Changes to a minibinder against hydroxymethylglutaryl-CoA reductase

The target was hydroxymethylglutaryl-CoA reductase from an Anaerolineae bacterium, possibly a single domain of it.

Target sequence: MAVPSFLLKKLYIKGSLKNTAQGFELALKNNLAPGSLIGLGPLKIDETEYPPSAVTMVTPQGEFKGDQVSSKSPLTFAMNTEVKIRVQGEPISEGTHHIVFSVLTREVGRIEFDLTDNLTP

Starting binder sequence: LPGETPEQRRLRISRFLFATGVPPRALEINRADLREALRRGEDPAEARALHRRHSREIIDFFDAVMRSN

The two are predicted to dock like this:
Amino acid sequence: MAVPSFLLKKLYIKGSLKNTAQGFELALKNNLAPGSLIGLGPLKIDETEYPPSAVTMVTPQGEFKGDQVSSKSPLTFAMNTEVKIRVQGEPISEGTHHIVFSVLTREVGRIEFDLTDNLTP
Amino acid sequence: LPGETPEQRRLRISRFLFATGVPPRALEINRADLREALRRGEDPAEARALHRRHSREIIDFFDAVMRSN
Repeated sequence: MAVPSFLLKKLYIKGSLKNTAQGFELALKNNLAPGSLIGLGPLKIDETEYPPSAVTMVTPQGEFKGDQVSSKSPLTFAMNTEVKIRVQGEPISEGTHHIVFSVLTREVGRIEFDLTDNLTP
Repeated sequence: LPGETPEQRRLRISRFLFATGVPPRALEINRADLREALRRGEDPAEARALHRRHSREIIDFFDAVMRSN
């Protein structure tokens, strides 16, 4: 039993992929269901995996490193809220990229989904 | 959850999804996607075919979630 991937893809804010001084960032907005993240899987961009320790999640509650998210320290992802995912790493090239998310939720277990987005200068 | 059978897991997830309004929200997301595709000038036949496919995926998912079996 798996959540339809096209619904999960709607969490992603299309066009949000952009470079930053320390790497890159992208954003999600929860339009589906309230959730409690209890684990962050690696973020994958094309062939490169970024461990949770390279990820900072910027939320209305504050900033949290991806590896701080656990069942003991869950991250609430409320309806209609936005989370910016800031990643430390090399700049991302212009053009289309394949992005894969994997997160563990308390409510429905692990969810994984992928999408493409275009990085413009 | 620890000690949870597959059936108990399905029931808990089903209750959660319905209590939080996911089924009607999923259907509205699908309808909104169709409206946006048509607004952008995508081929209407292709946009409606995708909408029908996603509608079936939604229905199949909730049938699977609700199947106590």

All structures and effects on binding described here were computed predictions, and none was measured.

Mutant 1. With Phe16Arg in helix 1 and Ala47Val in helix 2, the binder was predicted to grip the target far less well than the parent (the best design so far, here the starting one). Phe16 had rested against target Ala33, Glu107 and Val108, whereas Arg16 found no lasting partner. The binder shifted, and its Arg9 and Ile13 both lost hold of target Val108. Position 47 stayed off the interface, so the missing ring was the likelier cause.

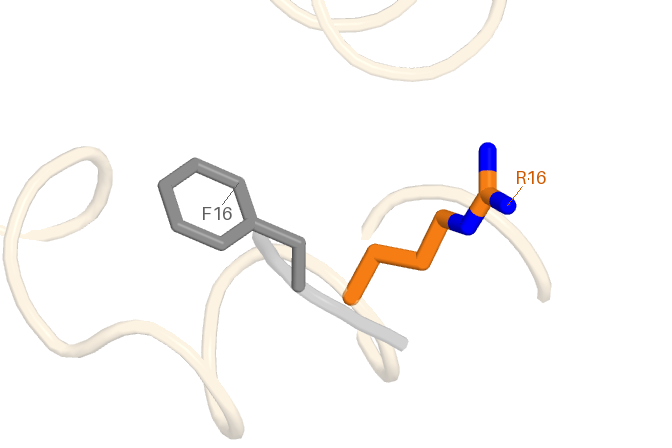
Phe16Arg, with the old binder laid onto the new pose, the old side chain gray and the new one orange; target residues, blue in these close-ups, are too distant to be drawn here. Throughout, dashed lines are the polar contacts of just the one model drawn; the text follows the consensus of the predictions, so the two can differ.

Mutant 2. In silico, Asp33Tyr in helix 1 with His54Leu in helix 2 lowered affinity sharply. In the parent, Asp33 formed a salt bridge with target Lys10 and His54 lay against target Phe6, both on a target helix. The mutant could not be placed reliably, so its contacts were unknown. Tyrosine lacks the charge needed for the bridge, but either change could have been responsible.

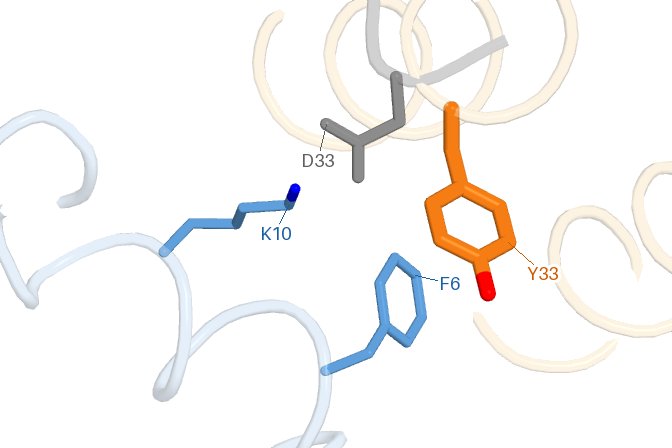
Asp33Tyr, shown with target Phe6 and Lys10.

Mutant 3. His54Met and Phe61Gly, both in helix 2, left the binder bound much less tightly in the prediction. Phe61 had covered the target's N-terminal stretch from Met1 to Pro4, and His54 had met target Phe6. No dependable binding position emerged. Glycine removes the whole ring and tends to weaken helices, which may explain the loss, although Met54 could also have contributed.

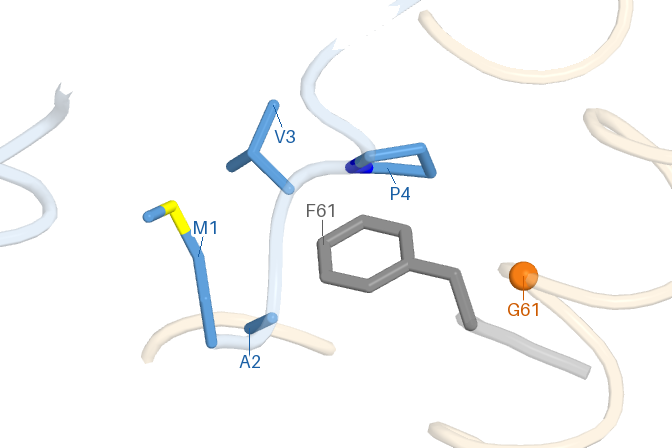
Phe61Gly, shown with target Met1, Ala2, Val3 and Pro4.

Mutant 4. The Phe16Arg variant's predicted affinity sank far below the parent's. The contacts with target Ala33, Glu107 and Val108 disappeared again, as did the hydrogen bond from binder Arg9 to the Val108 backbone. This change alone was therefore enough for a loss like that of mutant 1. Arginine formed no salt bridge with Glu107, suggesting that this patch favored a flat, nonpolar side chain over an opposite charge.

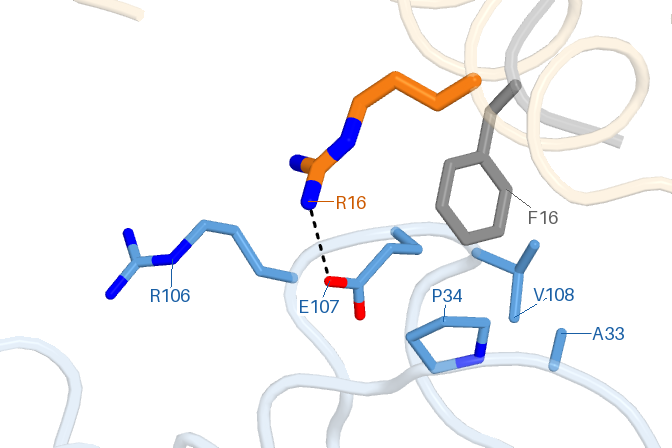
Phe16Arg, shown with target Ala33, Pro34, Arg106, Glu107 and Val108.

Mutant 5. With Val22Lys and Asp33Lys in helix 1, modelled binding was looser. Val22 had grazed target Leu32 and Ala33, but Lys22 made no persistent contact. Lys33 gave up the salt bridge to target Lys10, which it would be expected to repel, and lay against Phe6 instead. The binder moved, gaining contacts with target Ala2, Pro4 and Phe6 while losing some with Glu107 and Val108. The effects of the two lysines could not be separated.

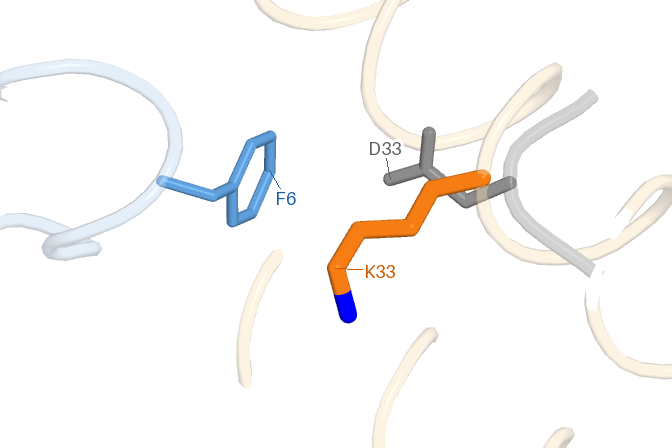
Asp33Lys, shown with target Phe6 and with the old binder laid onto the new pose.

Mutant 6. The interface after Arg25His in helix 1 and His54Phe in helix 2 was predicted to be far less stable. Arg25 had donated a hydrogen bond to the backbone of target Leu32 and leaned on Leu32 and Met79. The shorter histidine might not reach that backbone, and phenylalanine lacks the polar groups of His54 beside target Phe6. The mutant's placement was too uncertain to check either idea.

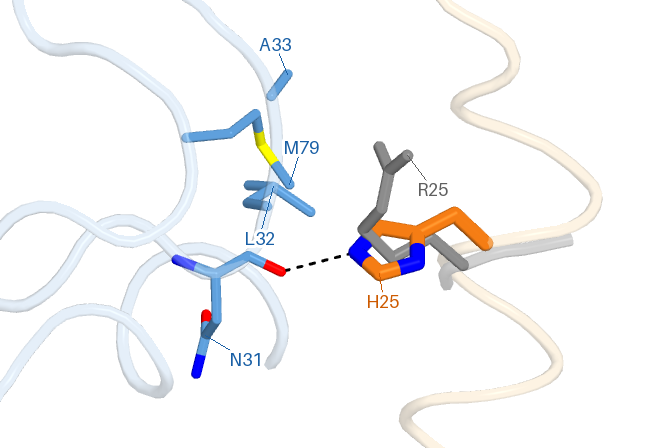
Arg25His, shown with target Asn31, Leu32, Ala33 and Met79.

Mutant 7. With Arg56Gln, the binder was expected to grip the target about as well as before. Neither residue at this helix 2 position made sustained contact with the target, consistent with the charge there mattering little. The parent was kept.

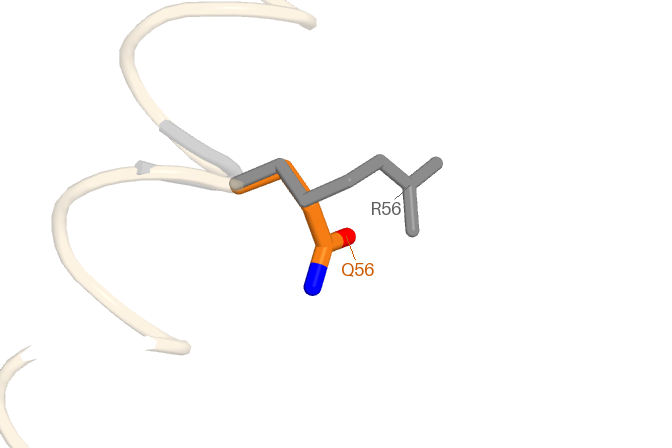
Arg56Gln, with no target residue near enough to be drawn.

Mutant 8. In silico, Ile13Trp in helix 1 left affinity essentially unaltered. Ile13 had touched target Val108, and the larger tryptophan also reached Met1 and Val3, but binder Arg9 lost its hydrogen bond to the Val108 backbone. Gain and loss may have cancelled, and the change was not carried forward.

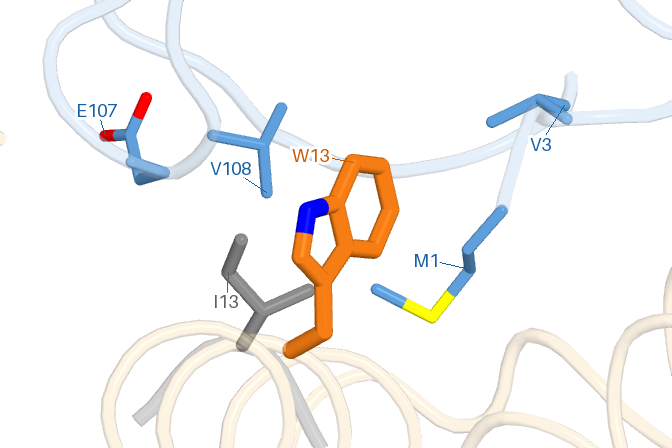
Ile13Trp, shown with target Met1, Val3, Glu107 and Val108.

Mutant 9. Gly21Arg and Pro23Phe in helix 1 left the binder more tightly bound in the prediction. Gly21 had made no regular contact, whereas Arg21 lay along target Ala33 and Pro34. Position 23 remained off the interface, though replacing proline may have let the helix form more regularly. The binder shifted, bringing its Phe18 onto target Ala33 and Val108, while Arg9 and Ile13 left Val108 and Phe16 left Glu107. Neither change could be credited alone, and both passed into the new parent.

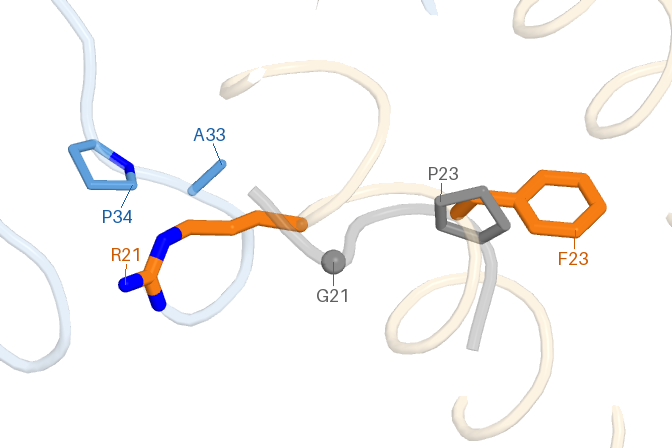
Gly21Arg and Pro23Phe, shown with target Ala33 and Pro34.

Mutant 10. The computed affinity of the variant with Val22Ser and Ala26Ser, both in helix 1, fell below the new parent's. Ser22 still brushed target Ala33 but no longer Leu32, and Ser26 met target Leu7 as alanine had. The binder slid, regaining starting contacts through Ile13, Phe16 and Thr20 but losing those of Phe18 with target Ala33 and Val108. Hydroxyl groups were probably a poor match for these nonpolar neighbors.

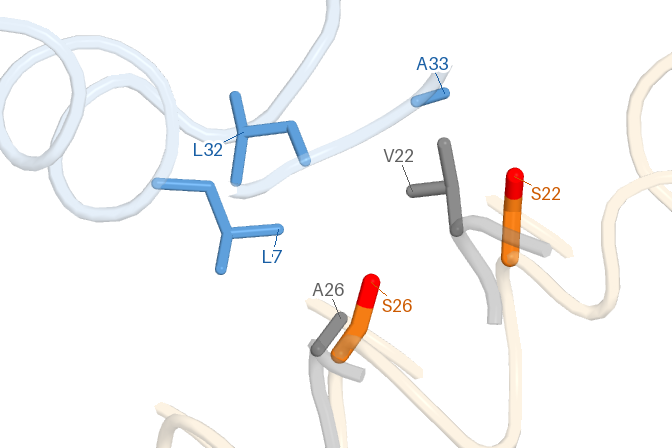
Ala26Ser and Val22Ser, shown with target Leu7, Leu32 and Ala33.

Mutant 11. For Pro24Ala, the prediction was tighter binding. Neither proline nor alanine engaged the target from this helix 1 position, so contacts did not explain the gain. Alanine restores a backbone hydrogen bond donor and favors helices, and may have steadied the segment carrying binder Arg21 and Arg25. This mutant became the parent.

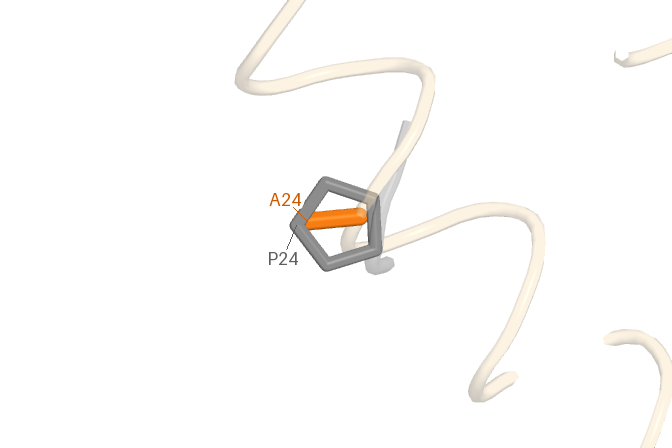
Pro24Ala, with no target residue in drawing range.

Mutant 12. The modelled interface after Asp33Tyr in helix 1 and Glu57Tyr in helix 2 was much less stable. Tyr33 lay against target Phe6 and Lys10 without the salt bridge, and Tyr57 met target Pro4 as glutamate had. As in mutants 2 and 5, a loss accompanied removal of Asp33. This pointed to the charge pair with Lys10, although Asp33 was never changed alone.

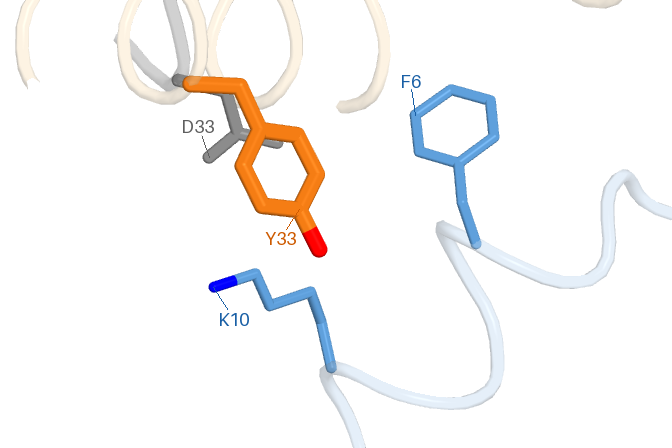
Asp33Tyr, shown beside target Phe6 and Lys10.

Mutant 13. With Val65Ala and Ser68Asn near the end of helix 2, the predicted grip was about the same. Ala65 kept the contact with target Met1, while Asn68 lost serine's slight touch on it. Elsewhere, binder Phe18 gained target Pro34 and binder Phe61 lost Val108. This edge of the interface appeared tolerant, and the parent was retained.

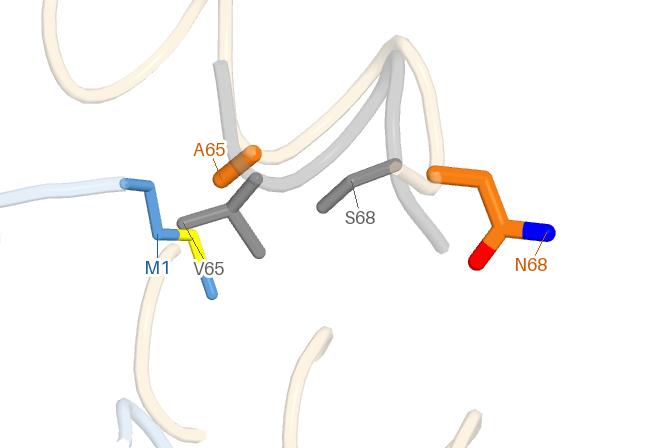
Val65Ala and Ser68Asn, shown with target Met1.

Mutant 14. In silico, Ser14Glu with Ala26Gly in helix 1 raised affinity. The local contacts did not account for this: Glu14 put a like charge near target Glu107, which serine had only skimmed, and Gly26 kept just a faint contact with target Leu7. However, binder Phe18 gained target Pro34, Val22 settled against Leu32, and Asn30 reached Phe6. Removing the methyl group at position 26 may have let the helix sit closer, but neither change was tested alone. Both were carried forward.

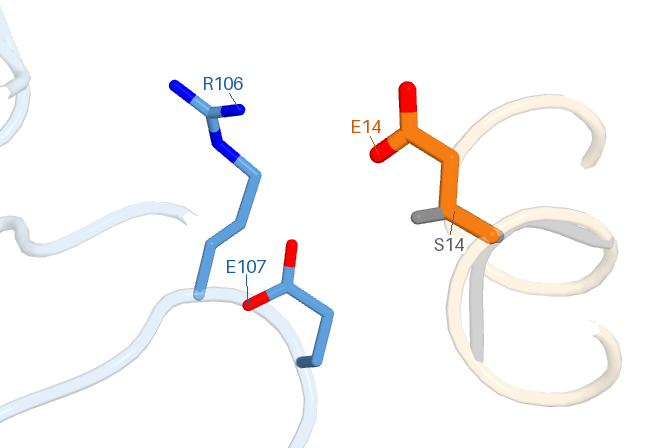
Ser14Glu, shown with target Arg106 and Glu107.

Mutant 15. Phe18Trp in helix 1 and Glu57Arg in helix 2 left the binder less tightly held in the prediction. Phe18 had spanned target Val3, Ala33, Pro34, Glu107 and Val108. Trp18 kept most of these contacts and hydrogen-bonded to the Pro34 backbone, while Arg57 still met target Pro4. Binder Arg15 lost its packing against Glu107, Glu14 moved away from that residue, and Asn30 left target Phe6. The larger ring may have displaced the helix, though the charge reversal at position 57 could also have mattered.

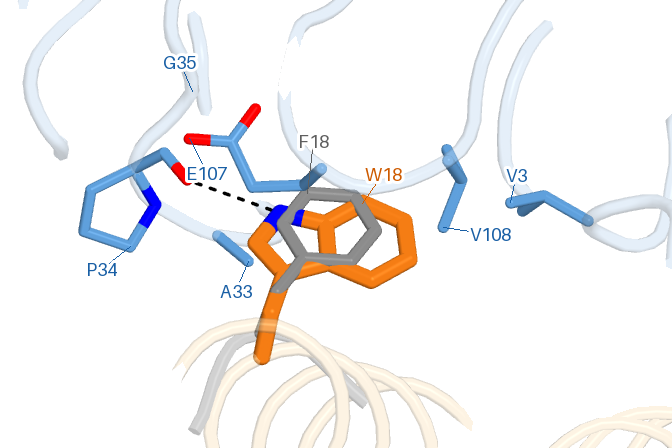
Phe18Trp, shown with target Val3, Ala33, Pro34, Gly35, Glu107 and Val108.

Mutant 16. The predicted affinity of the variant with Phe18Leu in helix 1 and Phe61Tyr in helix 2 dropped below the parent's. Leu18 retained target Glu107 and Val108 but no longer reached Val3, Ala33 or Pro34. Tyr61 kept target Ala2 through Pro4 and traded Val108 for Met1. Binder Glu57 gained target Phe6 as Asn30 lost it. The reduced coverage at position 18 was a plausible cause, but a cost from the tyrosine hydroxyl could not be excluded.

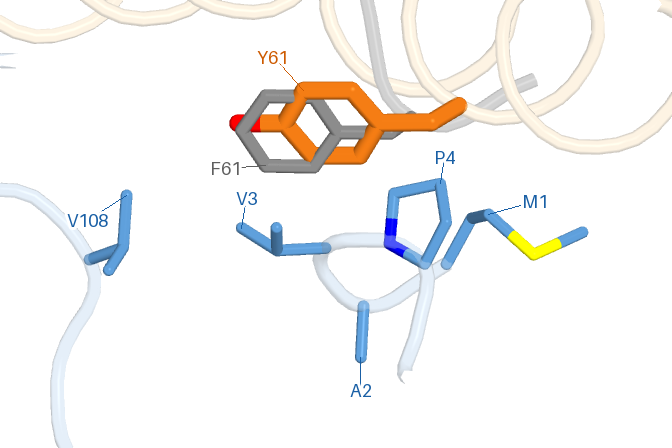
Phe61Tyr, shown with target Met1, Ala2, Val3, Pro4 and Val108.

The best design overall was mutant 14, carrying Ser14Glu, Gly21Arg, Pro23Phe, Pro24Ala and Ala26Gly. It was predicted to bind far better than the starting design, with a confidently modelled interface.

Final binder sequence: LPGETPEQRRLRIERFLFATRVFARGLEINRADLREALRRGEDPAEARALHRRHSREIIDFFDAVMRSN

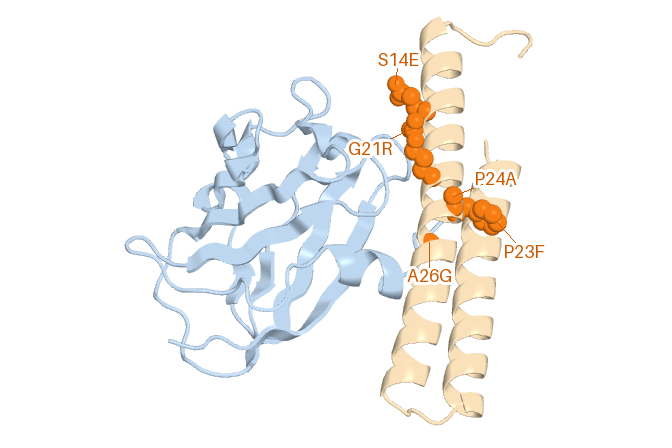
The final complex, with the target pale blue, the binder pale orange and the side chains that differ from the start as orange spheres.

The predictions favored a binder that covered this target's nonpolar loops with phenylalanine rings. Binder Phe18 bridged target Val3, Ala33, Pro34, Glu107 and Val108, a role resembling that of Phe16 in the starting pose, and Phe61 covered Ala2 through Pro4 and Val108. Binder Arg21 and Val22 lined target Pro34 and Leu32. Against the target helix, binder Ile29 met Leu7 and Lys10, while Asn30, His54 and Ile58 surrounded Phe6. The polar anchors were an acidic side chain at position 33 for target Lys10, and long hydrogen bond donors, Arg15 and Arg25, for the backbones of target Glu107 and Asn31. The predictions also favored removing the prolines at positions 23 and 24 and keeping position 26 very small, while positions 13, 56, 65 and 68 tolerated the changes tried.

The clearest thing to avoid was arginine in place of Phe16 in the starting design. Predicted binding also weakened when Asp33 lost its charge, when Val22 became polar, or when Phe18, Arg25, His54, Glu57 or Phe61 was replaced, although each of these changes was tested only alongside another.